The target was a type II toxin-antitoxin system RelE/ParE family toxin from Balneolaceae.

Target sequence: MKLILFTGAAREDYQEAKKWYSEIDQHLGEHFESSIDHALRRVLENPVQFPIVSGDTRKALVRRFPFSVFYIIDEFNIVITAILHHRRNPKHQNR

Starting minibinder sequence: DEEKEKEKREKVIELMRAIVAQAKKNKKSKKIRENAEKFLKQLEKHPKFFLSLVEVFKFPFLRDLARIFLEKLGVDDKQADEIEKILQQ

A model of the two together, with the target as the first chain:
Amino acid sequence: MKLILFTGAAREDYQEAKKWYSEIDQHLGEHFESSIDHALRRVLENPVQFPIVSGDTRKALVRRFPFSVFYIIDEFNIVITAILHHRRNPKHQNR
Amino acid sequence: DEEKEKEKREKVIELMRAIVAQAKKNKKSKKIRENAEKFLKQLEKHPKFFLSLVEVFKFPFLRDLARIFLEKLGVDDKQADEIEKILQQ
């Protein structure tokens, strides 16, 4: 089993999205968090099950929300690099 | 601050060194001993890895996954509680 880590950018992505949903409805924020947790558990179950979308970065869809988790597989770690709305792409952050 | 984070990292390293030594003394499985040693080396070599670990424990759902990971290294619940306490100071 590998350790899940967030980059600073991924941490900010998560906090912004959760805050946005929580301000609409506290339960919606909780459901968003649960959906992120579920996506991470699927990644841990089989890290290579989701497609590479750029370089070594893989993308896992978040159930019921228009977000994806972007990650890299390391020897000990799975590093979450971004959590983005489907209208955003990590390549836009590399300008 | 940087001095406080360095002190926290040194405390966790000391605790992990004891855990690795205990795993060898108690003849824990080869996989557990090797993974615990690799985790310890990661902590010793990479201060940025430690900072990432601190951030993980700020999120309850990531903290839960991290504690399961520590269990696979031979870290018991009391030891994991102590590590978590240090990380959250």
């Amino acid at each position: 089993m590998k350790l899940i880590l967030f980059t600073g950018a991924a941490r900010e992505d998560y906090q912004e999205a959760k805050k946005w949903y929580s301000e609409i409805d506290q339960h919606l924020g909780e459901h968003f968090e649960s959906s992120i947790d579920h996506a991470l558990r699927r990644v841990l179950e089989n890290p290579v099950q989701f497609p590479i979308v750029s370089g070594d970065t893989r993308k896992a869809l978040v159930r019921r929300f228009p977000f994806s988790v972007f990650y890299i597989i390391d020897e000990f770690n799975i590093v979450i690099t971004a959590i983005l709305h489907h209208r955003r792409n990590p390549k836009h952050q590399n300008r | 601050d940087e001095e406080k984070e360095k002190e926290k990292r040194e405390k966790v390293i000391e605790l992990m060194r004891a855990i690795v030594a205990q795993a060898k003394k108690n003849k824990k499985s080869k996989k557990i001993r090797e993974n615990a040693e690799k985790f310890l080396k990661q902590l010793e070599k990479h201060p940025k890895f430690f900072l990432s670990l601190v951030e993980v424990f700020k999120f309850p759902f990531l903290r839960d996954l991290a504690r399961i990971f520590l269990e696979k290294l031979g870290v018991d619940d009391k030891q994991a509680d102590e590590i978590e306490k240090i990380l959250q100071q």

Every structure and effect described here came from computing and comparing models of the complex, not from measurement.

## Mutant 1: F49N/F69Y

F49N/F69Y was predicted to make the binder far less sticky toward the target than the starting design. Binder F49, in helix 3, had rested on target L3 and L5, and F69, in helix 4, on target K2 and L3. The mutant could not be placed reliably and was dropped. Small, polar asparagine was plausibly a poor partner for leucines, although its effect could not be separated from that of the tyrosine.

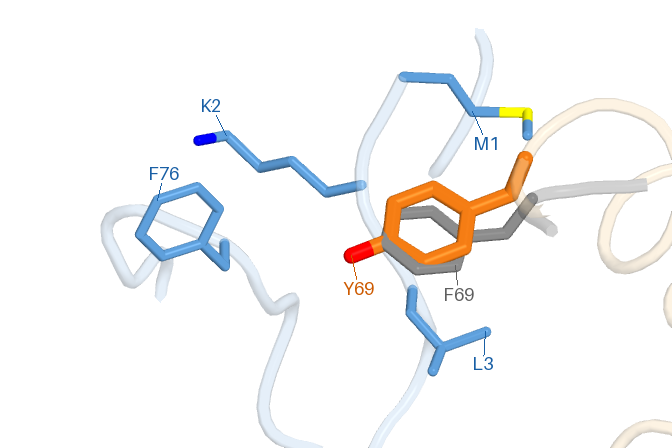
F69Y near target M1, K2, L3 and F76, with the old side chain gray, the new one orange and target residues blue. Throughout, dashed lines are the polar contacts of just the one model drawn; the text goes by what most predictions agree on, which may be fewer bonds.

## Mutant 2: E55N/F61M/L62F

Given E55N/F61M/L62F, binding was expected to fall far short of the best design so far, still the starting sequence. Binder E55, in helix 3, had formed a salt bridge with target R11. In helix 4, F61 had covered target Y14, E33, I36, D37 and L40, while L62 met target F6. No dependable arrangement emerged, perhaps because a charge pair was removed just as the hydrophobic face was reshaped.

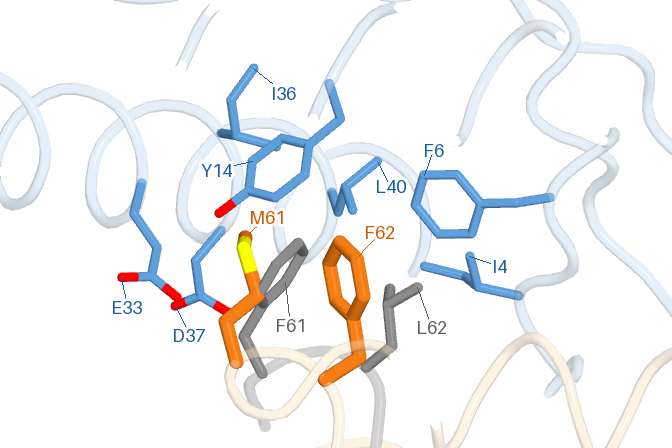
F61M/L62F among target F6, Y14, E33, I36, D37 and L40.

## Mutant 3: L53I/L65S

The computed consequence of L53I/L65S for complex formation was a large loss. Binder L53, in helix 3, had only grazed target L3, whereas L65, in helix 4, had lain against target R41 and L44. The mutant's position was uncertain, but serine seemed too short and polar to replace a leucine against this target helix.

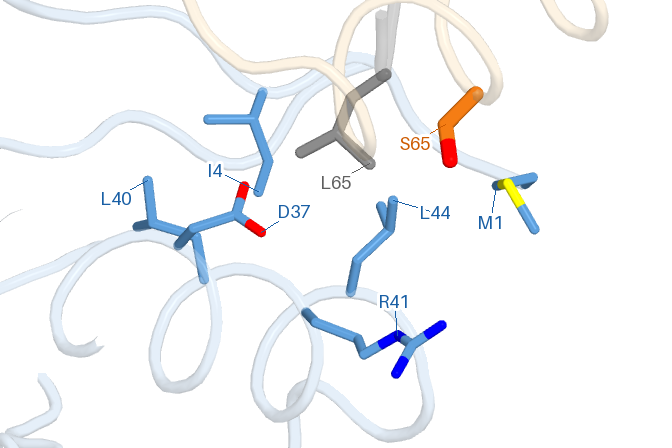
L65S opposite target D37, L40, R41 and L44.

## Mutant 4: F59M/L65I

The predicted affinity of F59M/L65I sank far below that of the best design so far. Binder F59, in the loop between helices 3 and 4, had touched target R11, Y14 and Q15; methionine exchanged Q15 for target F6. Binder I65 kept target R41 but lost L44. Isoleucine branches closer to the backbone than leucine, so shape may have mattered here as well as hydrophobicity.

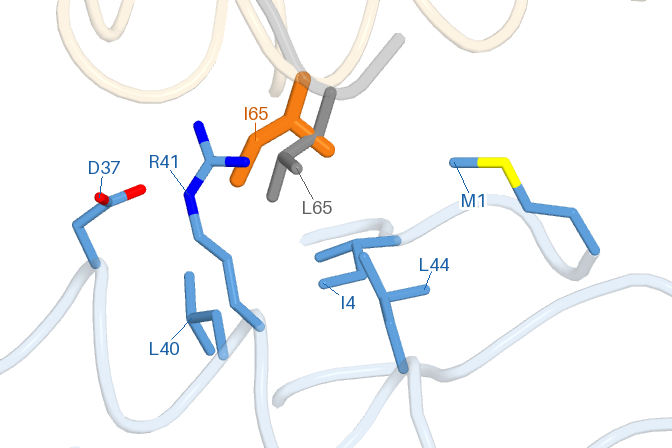
L65I beside target L40, R41 and L44.

## Mutant 5: K38P/F49I/L62I

In short, the prediction for K38P/F49I/L62I was much worse. Binder K38, in helix 2, had leaned on target F76, while F49 and L62 had covered target L3, L5 and F6. The mutant found no convincing fit. Proline lacks the backbone hydrogen a helix relies on and may have disturbed helix 2, while the isoleucines altered the surface offered to the target strand.

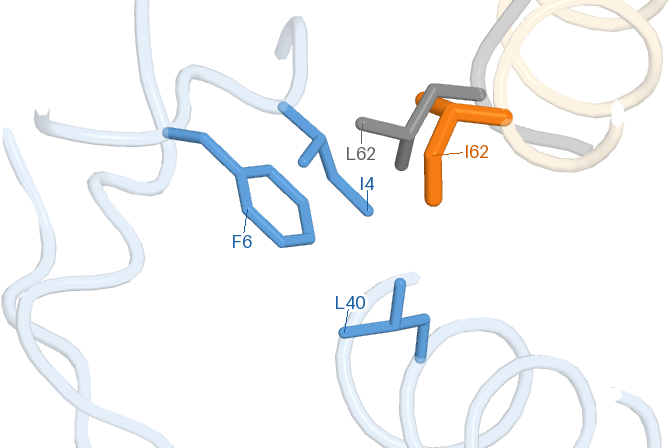
L62I with target I4, F6 and L40.

## Mutant 6: F59L/L62Q/F69Y

As modelled, F59L/L62Q/F69Y left the binder about as sticky as the best design so far. Binder L59 kept target R11, Y14 and Q15 and added F6. Binder Q62 stayed on target F6, reached L40 and hydrogen-bonded to D37, while Y69 preserved the contacts with target K2 and L3.

Elsewhere, binder Q42 gained target F76 and N77, but binder F61, L65 and I68 lost target L40, L44 and M1, respectively. Gains and losses may have cancelled, and the starting design was retained.

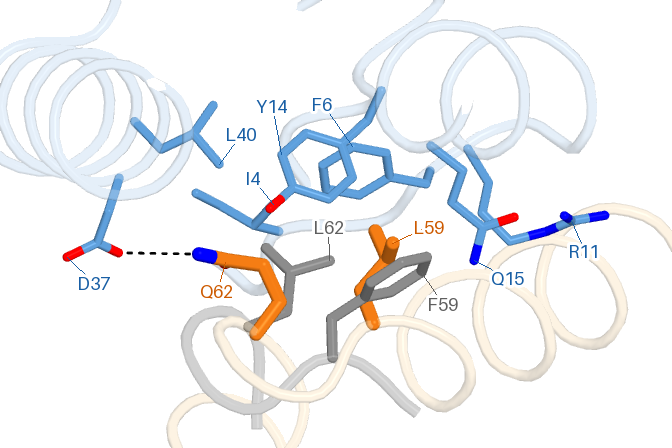
F59L/L62Q among target F6, R11, Y14, Q15, D37 and L40.

## Mutant 7: F49M/L65A

With F49M/L65A, the mutant was expected to bind far more weakly than the best design so far. Flexible methionine replaced the ring that had covered target L3 and L5, and alanine removed most of the side chain that had reached target R41 and L44. No trustworthy complex resulted, consistent with thinning separate hydrophobic patches at once.

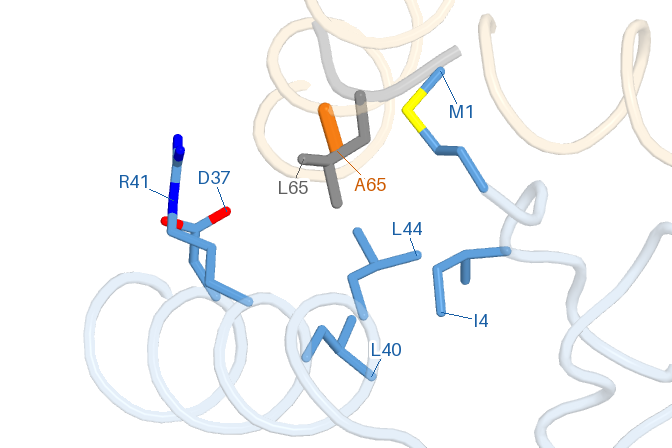
L65A facing target L40, R41 and L44.

## Mutant 8: F49Y/F59L/F69E

For F49Y/F59L/F69E, the predicted effect on complex formation was a loss. The binder shifted, with Y49 hydrogen-bonding to the backbone of target M1 and touching L3 and F76 instead of L3 and L5. Binder L59 had no stable partner, E69 met target M1 instead of K2 and L3, and the salt bridge from binder E55 to target R11 disappeared. Adding polar groups beside the largely hydrophobic target strand may have encouraged the shift.

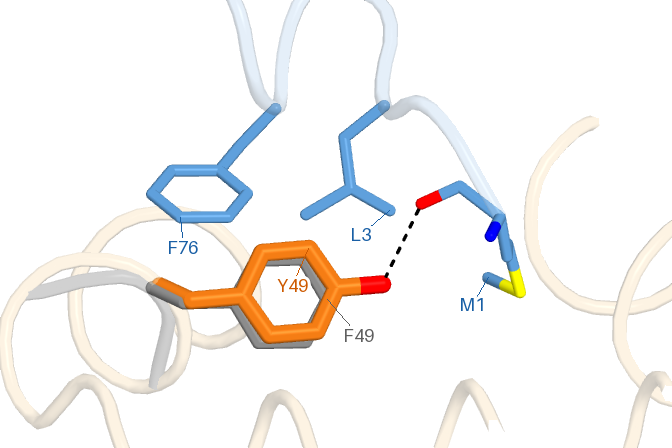
F49Y near target M1, L3 and F76, with the old binder overlaid on the new pose.

## Mutant 9: S52I/F59Y

The computed affinity of S52I/F59Y dropped below that of the best design so far. Binder I52, in helix 3, touched target L5 as serine had, but binder F49 lost that same leucine, possibly crowded out. Binder Y59 kept target R11 and hydrogen-bonded to Q15 while losing Y14. The new polar bond apparently did not repay the lost packing.

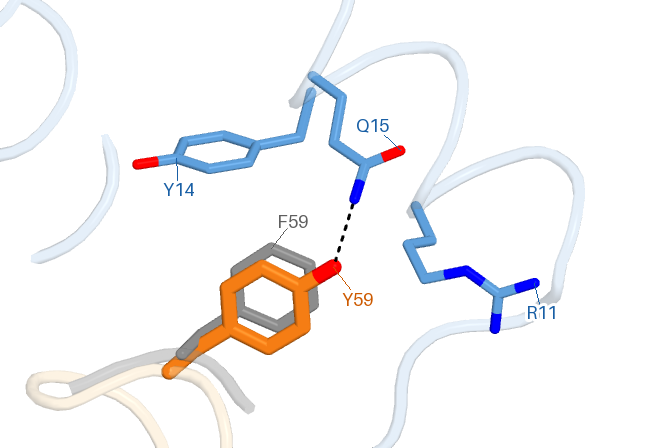
F59Y with target R11, Y14 and Q15.

## Mutant 10: K38F/F61H/L62V

In a word, the forecast for K38F/F61H/L62V was worse. The binder moved, and F38 did not maintain lysine's contact with target F76. Binder H61 hydrogen-bonded to target D37 and touched R41, giving up most of phenylalanine's broad footprint. Binder V62 left target F6 for L40 and made a backbone hydrogen bond to D37. Hydrogen bonds again seemed a poor exchange for nonpolar coverage.

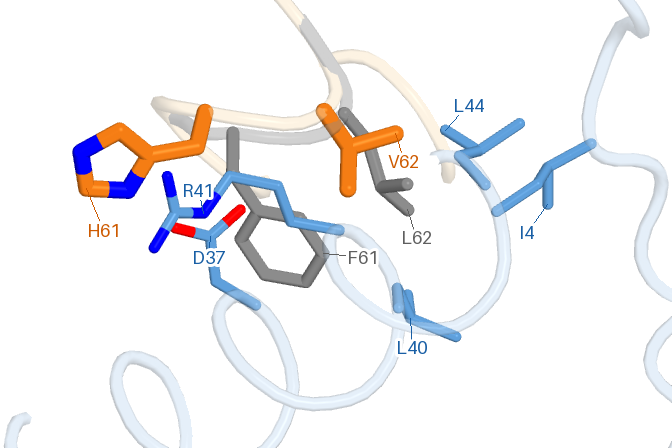
F61H/L62V near target D37, L40 and R41, with the old binder overlaid on the new pose.

## Mutant 11: E55P/L62I/F69K

E55P/L62I/F69K rendered the binder far less sticky in the prediction. Proline removed the charge that had paired with target R11 and could have strained helix 3. Isoleucine changed the shape facing target F6, and lysine put a positive charge where a ring had met target K2 and L3. Any of these could have contributed, as the mutant's placement remained unresolved.

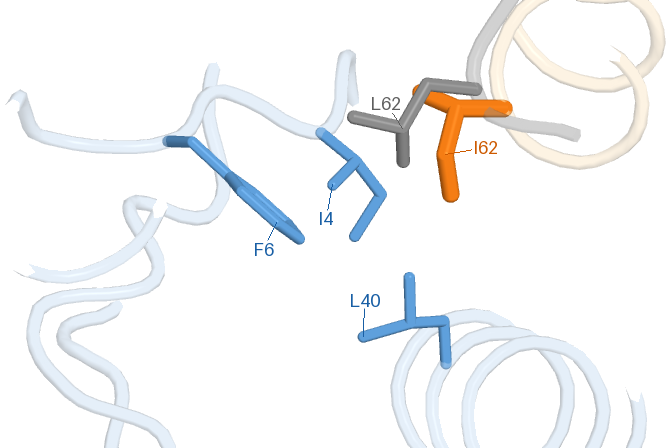
L62I near target I4, F6 and L40, with the mutant overlaid on the earlier design's pose.

## Mutant 12: K28A/K38R/L62M

Given K28A/K38R/L62M, binding was expected to trail the best design so far by a wide margin. Binder position 28, in a loop, had no lasting target contact before or after. Binder R38 stayed on target F76, and M62 added target I4 to F6. These contacts did not explain the decline.

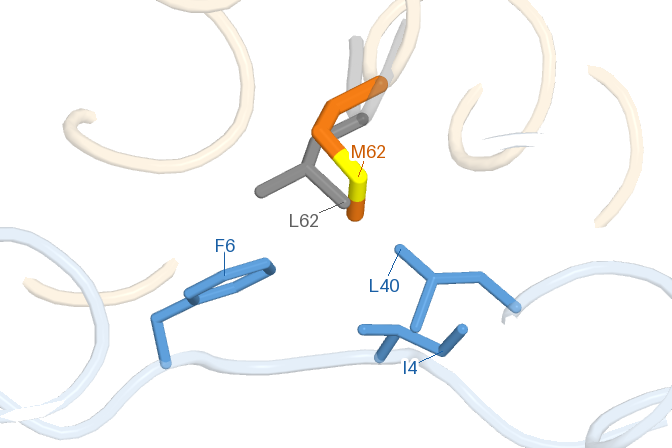
L62M beside target I4, F6 and L40.

## Mutant 13: K38M/S52G/L65M

K38M/S52G/L65M brought a large predicted loss in complex formation. Binder M38 still met target F76, and M65 still met target R41 and L44, but G52 only brushed target L5 and F6, where serine had sat against L5. Binder K58 also came near the like charge of target R11. Glycine may have loosened helix 3, though the contacts gave only a partial explanation.

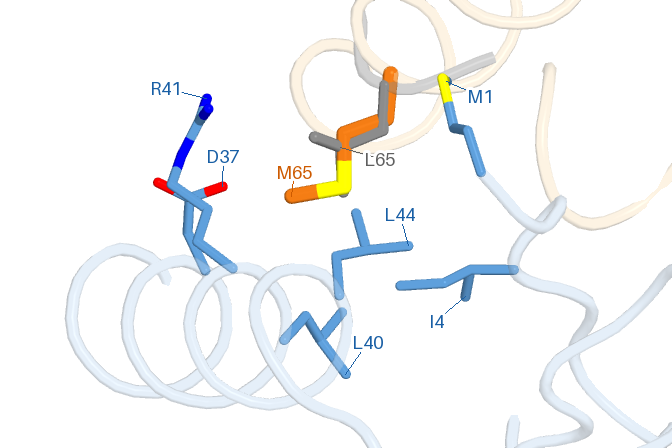
L65M opposite target L40, R41 and L44.

## Mutant 14: V56T/A66E

The modelled affinity of V56T/A66E fell below that of the best design so far. Binder T56, in helix 3, kept valine's contact with target L5 and added a hydrogen bond to the backbone of target F6. In helix 4, A66 had skimmed target L3, whereas E66 found no regular partner. Binder F59 lost target Q15, and F61 lost target L40. Polar groups near this strand may have cost more to strip of water than they returned.

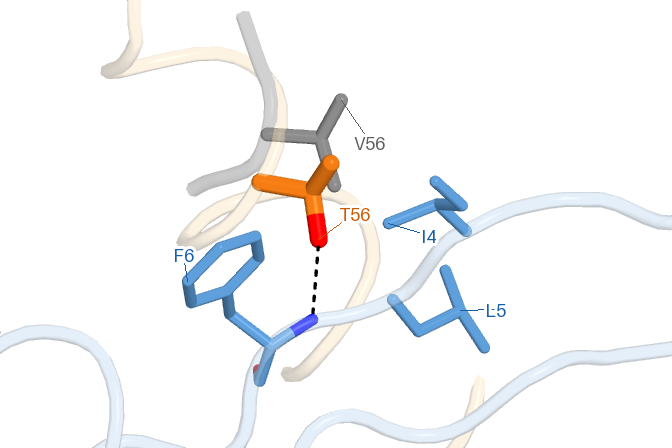
V56T along target I4, L5 and F6.

## Mutant 15: F49I/F59L/L65F

Put briefly, F49I/F59L/L65F was predicted to be far worse. Binder I49 gave up target L3 and L5 and scarcely reached N77. Binder L59 added target F6, and F65 spread over target I4, D37 and L40 as well as R41 and L44. Uncovering the strand may have outweighed those additions, or the larger ring may have fitted poorly.

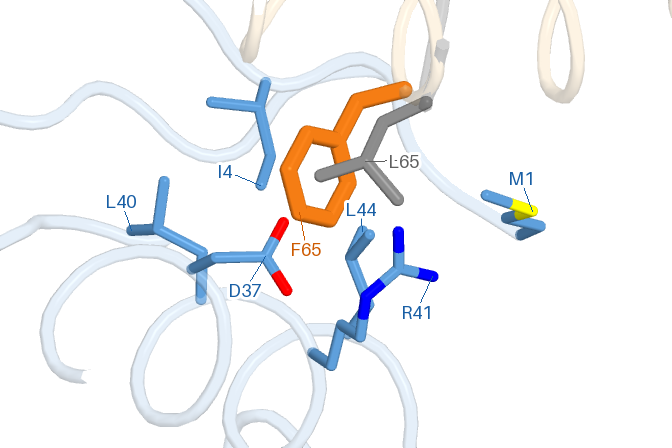
L65F among target I4, D37, L40, R41 and L44.

## Mutant 16: V56K/L62G

V56K/L62G was computed to leave the binder much less sticky. Lysine brought a charge to the position that had met target L5, and glycine deleted the side chain that had met target F6. Neither seemed suited to these nonpolar partners, and no reliable binding geometry appeared. The starting sequence remained the best design so far.

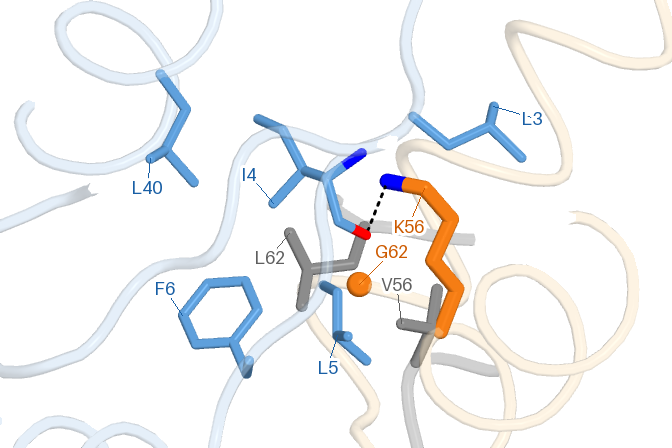
V56K/L62G near target L3, I4, L5, F6 and L40.

## Mutant 17: F59L/L62M/F69Y

Given F59L/L62M/F69Y, the mutant was expected to far surpass the best design so far in binding. Binder L59 added target F6 to R11, Y14 and Q15. Binder M62 reached beyond target F6 to I4 and L40, while Y69 held target K2 and L3. In helix 2, F39 gained target L3, and Q42 met target F76 and hydrogen-bonded to N77. All three substitutions were carried forward.

This mutant differed from mutant 6 only in having methionine instead of glutamine at position 62, suggesting that a flexible, nonpolar chain suited the space between the target's strand and helix. Context mattered, however, since L62M had also been part of the poorly ranked mutant 12.

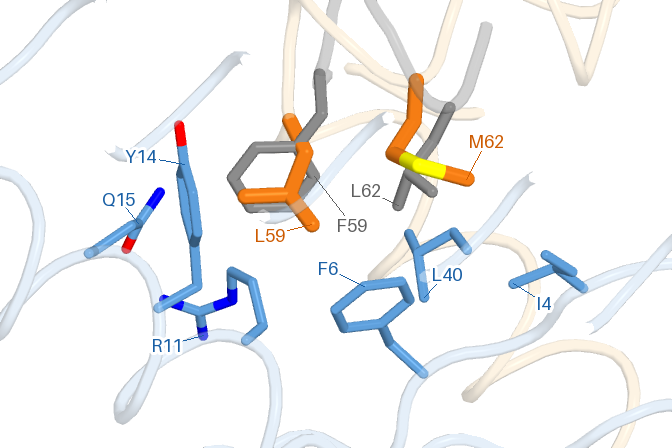
F59L/L62M among target I4, F6, R11, Y14, Q15 and L40.

## Mutant 18: K38R/I68R

With K38R/I68R, predicted affinity rose above that of mutant 17, the best design so far. Binder R38 rested on target F76 as lysine had, perhaps helped by arginine's flat end group. In helix 4, I68 had touched target M1, whereas R68 lay near target R41, a normally unfavorable pairing of like charges. The contacts did not clearly explain the gain, and neither substitution could be credited alone. Both were kept.

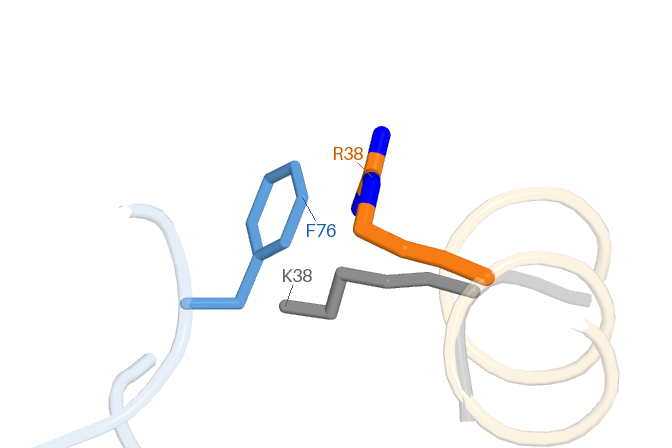
K38R beside target F76.

## What the predictions favored

The best design overall was mutant 18, which carried K38R/F59L/L62M/I68R/F69Y and was predicted to bind far better than the start, with a confidently modelled interface.

Final sequence: DEEKEKEKREKVIELMRAIVAQAKKNKKSKKIRENAERFLKQLEKHPKFFLSLVEVFKLPFMRDLARRYLEKLGVDDKQADEIEKILQQ

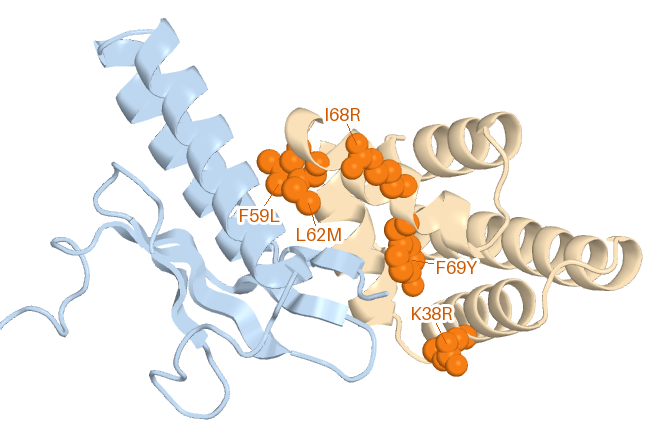
The whole final complex, with the target pale blue, the binder pale orange and the side chains changed from the start as orange spheres.

The predictions favored a largely nonpolar binder face over the target's L3 to F6 strand and neighboring helices. Binder F49 and V56 covered the strand, helped by the small S52, while aromatic F61 spanned target Y14 and the E33 to L40 stretch, and L65 met target R41 and L44. Every mutant that altered these positions fared worse, although each carried other substitutions too.

The preferred combination placed leucine at binder position 59 against target F6 and Y14, methionine at 62 among target I4, F6 and L40, and tyrosine at 69 over the target's N-terminus. Around it, binder E55 and D64 formed salt bridges with target R11 and R41, respectively, and arginines at 38 and 68 were favored as a pair.

On the same combined evidence, the predictions disfavored proline or glycine in the contacting helices, new charges facing the hydrophobic strand, small or beta-branched side chains at 62 and 65, and hydrogen bonds gained at the expense of nonpolar packing.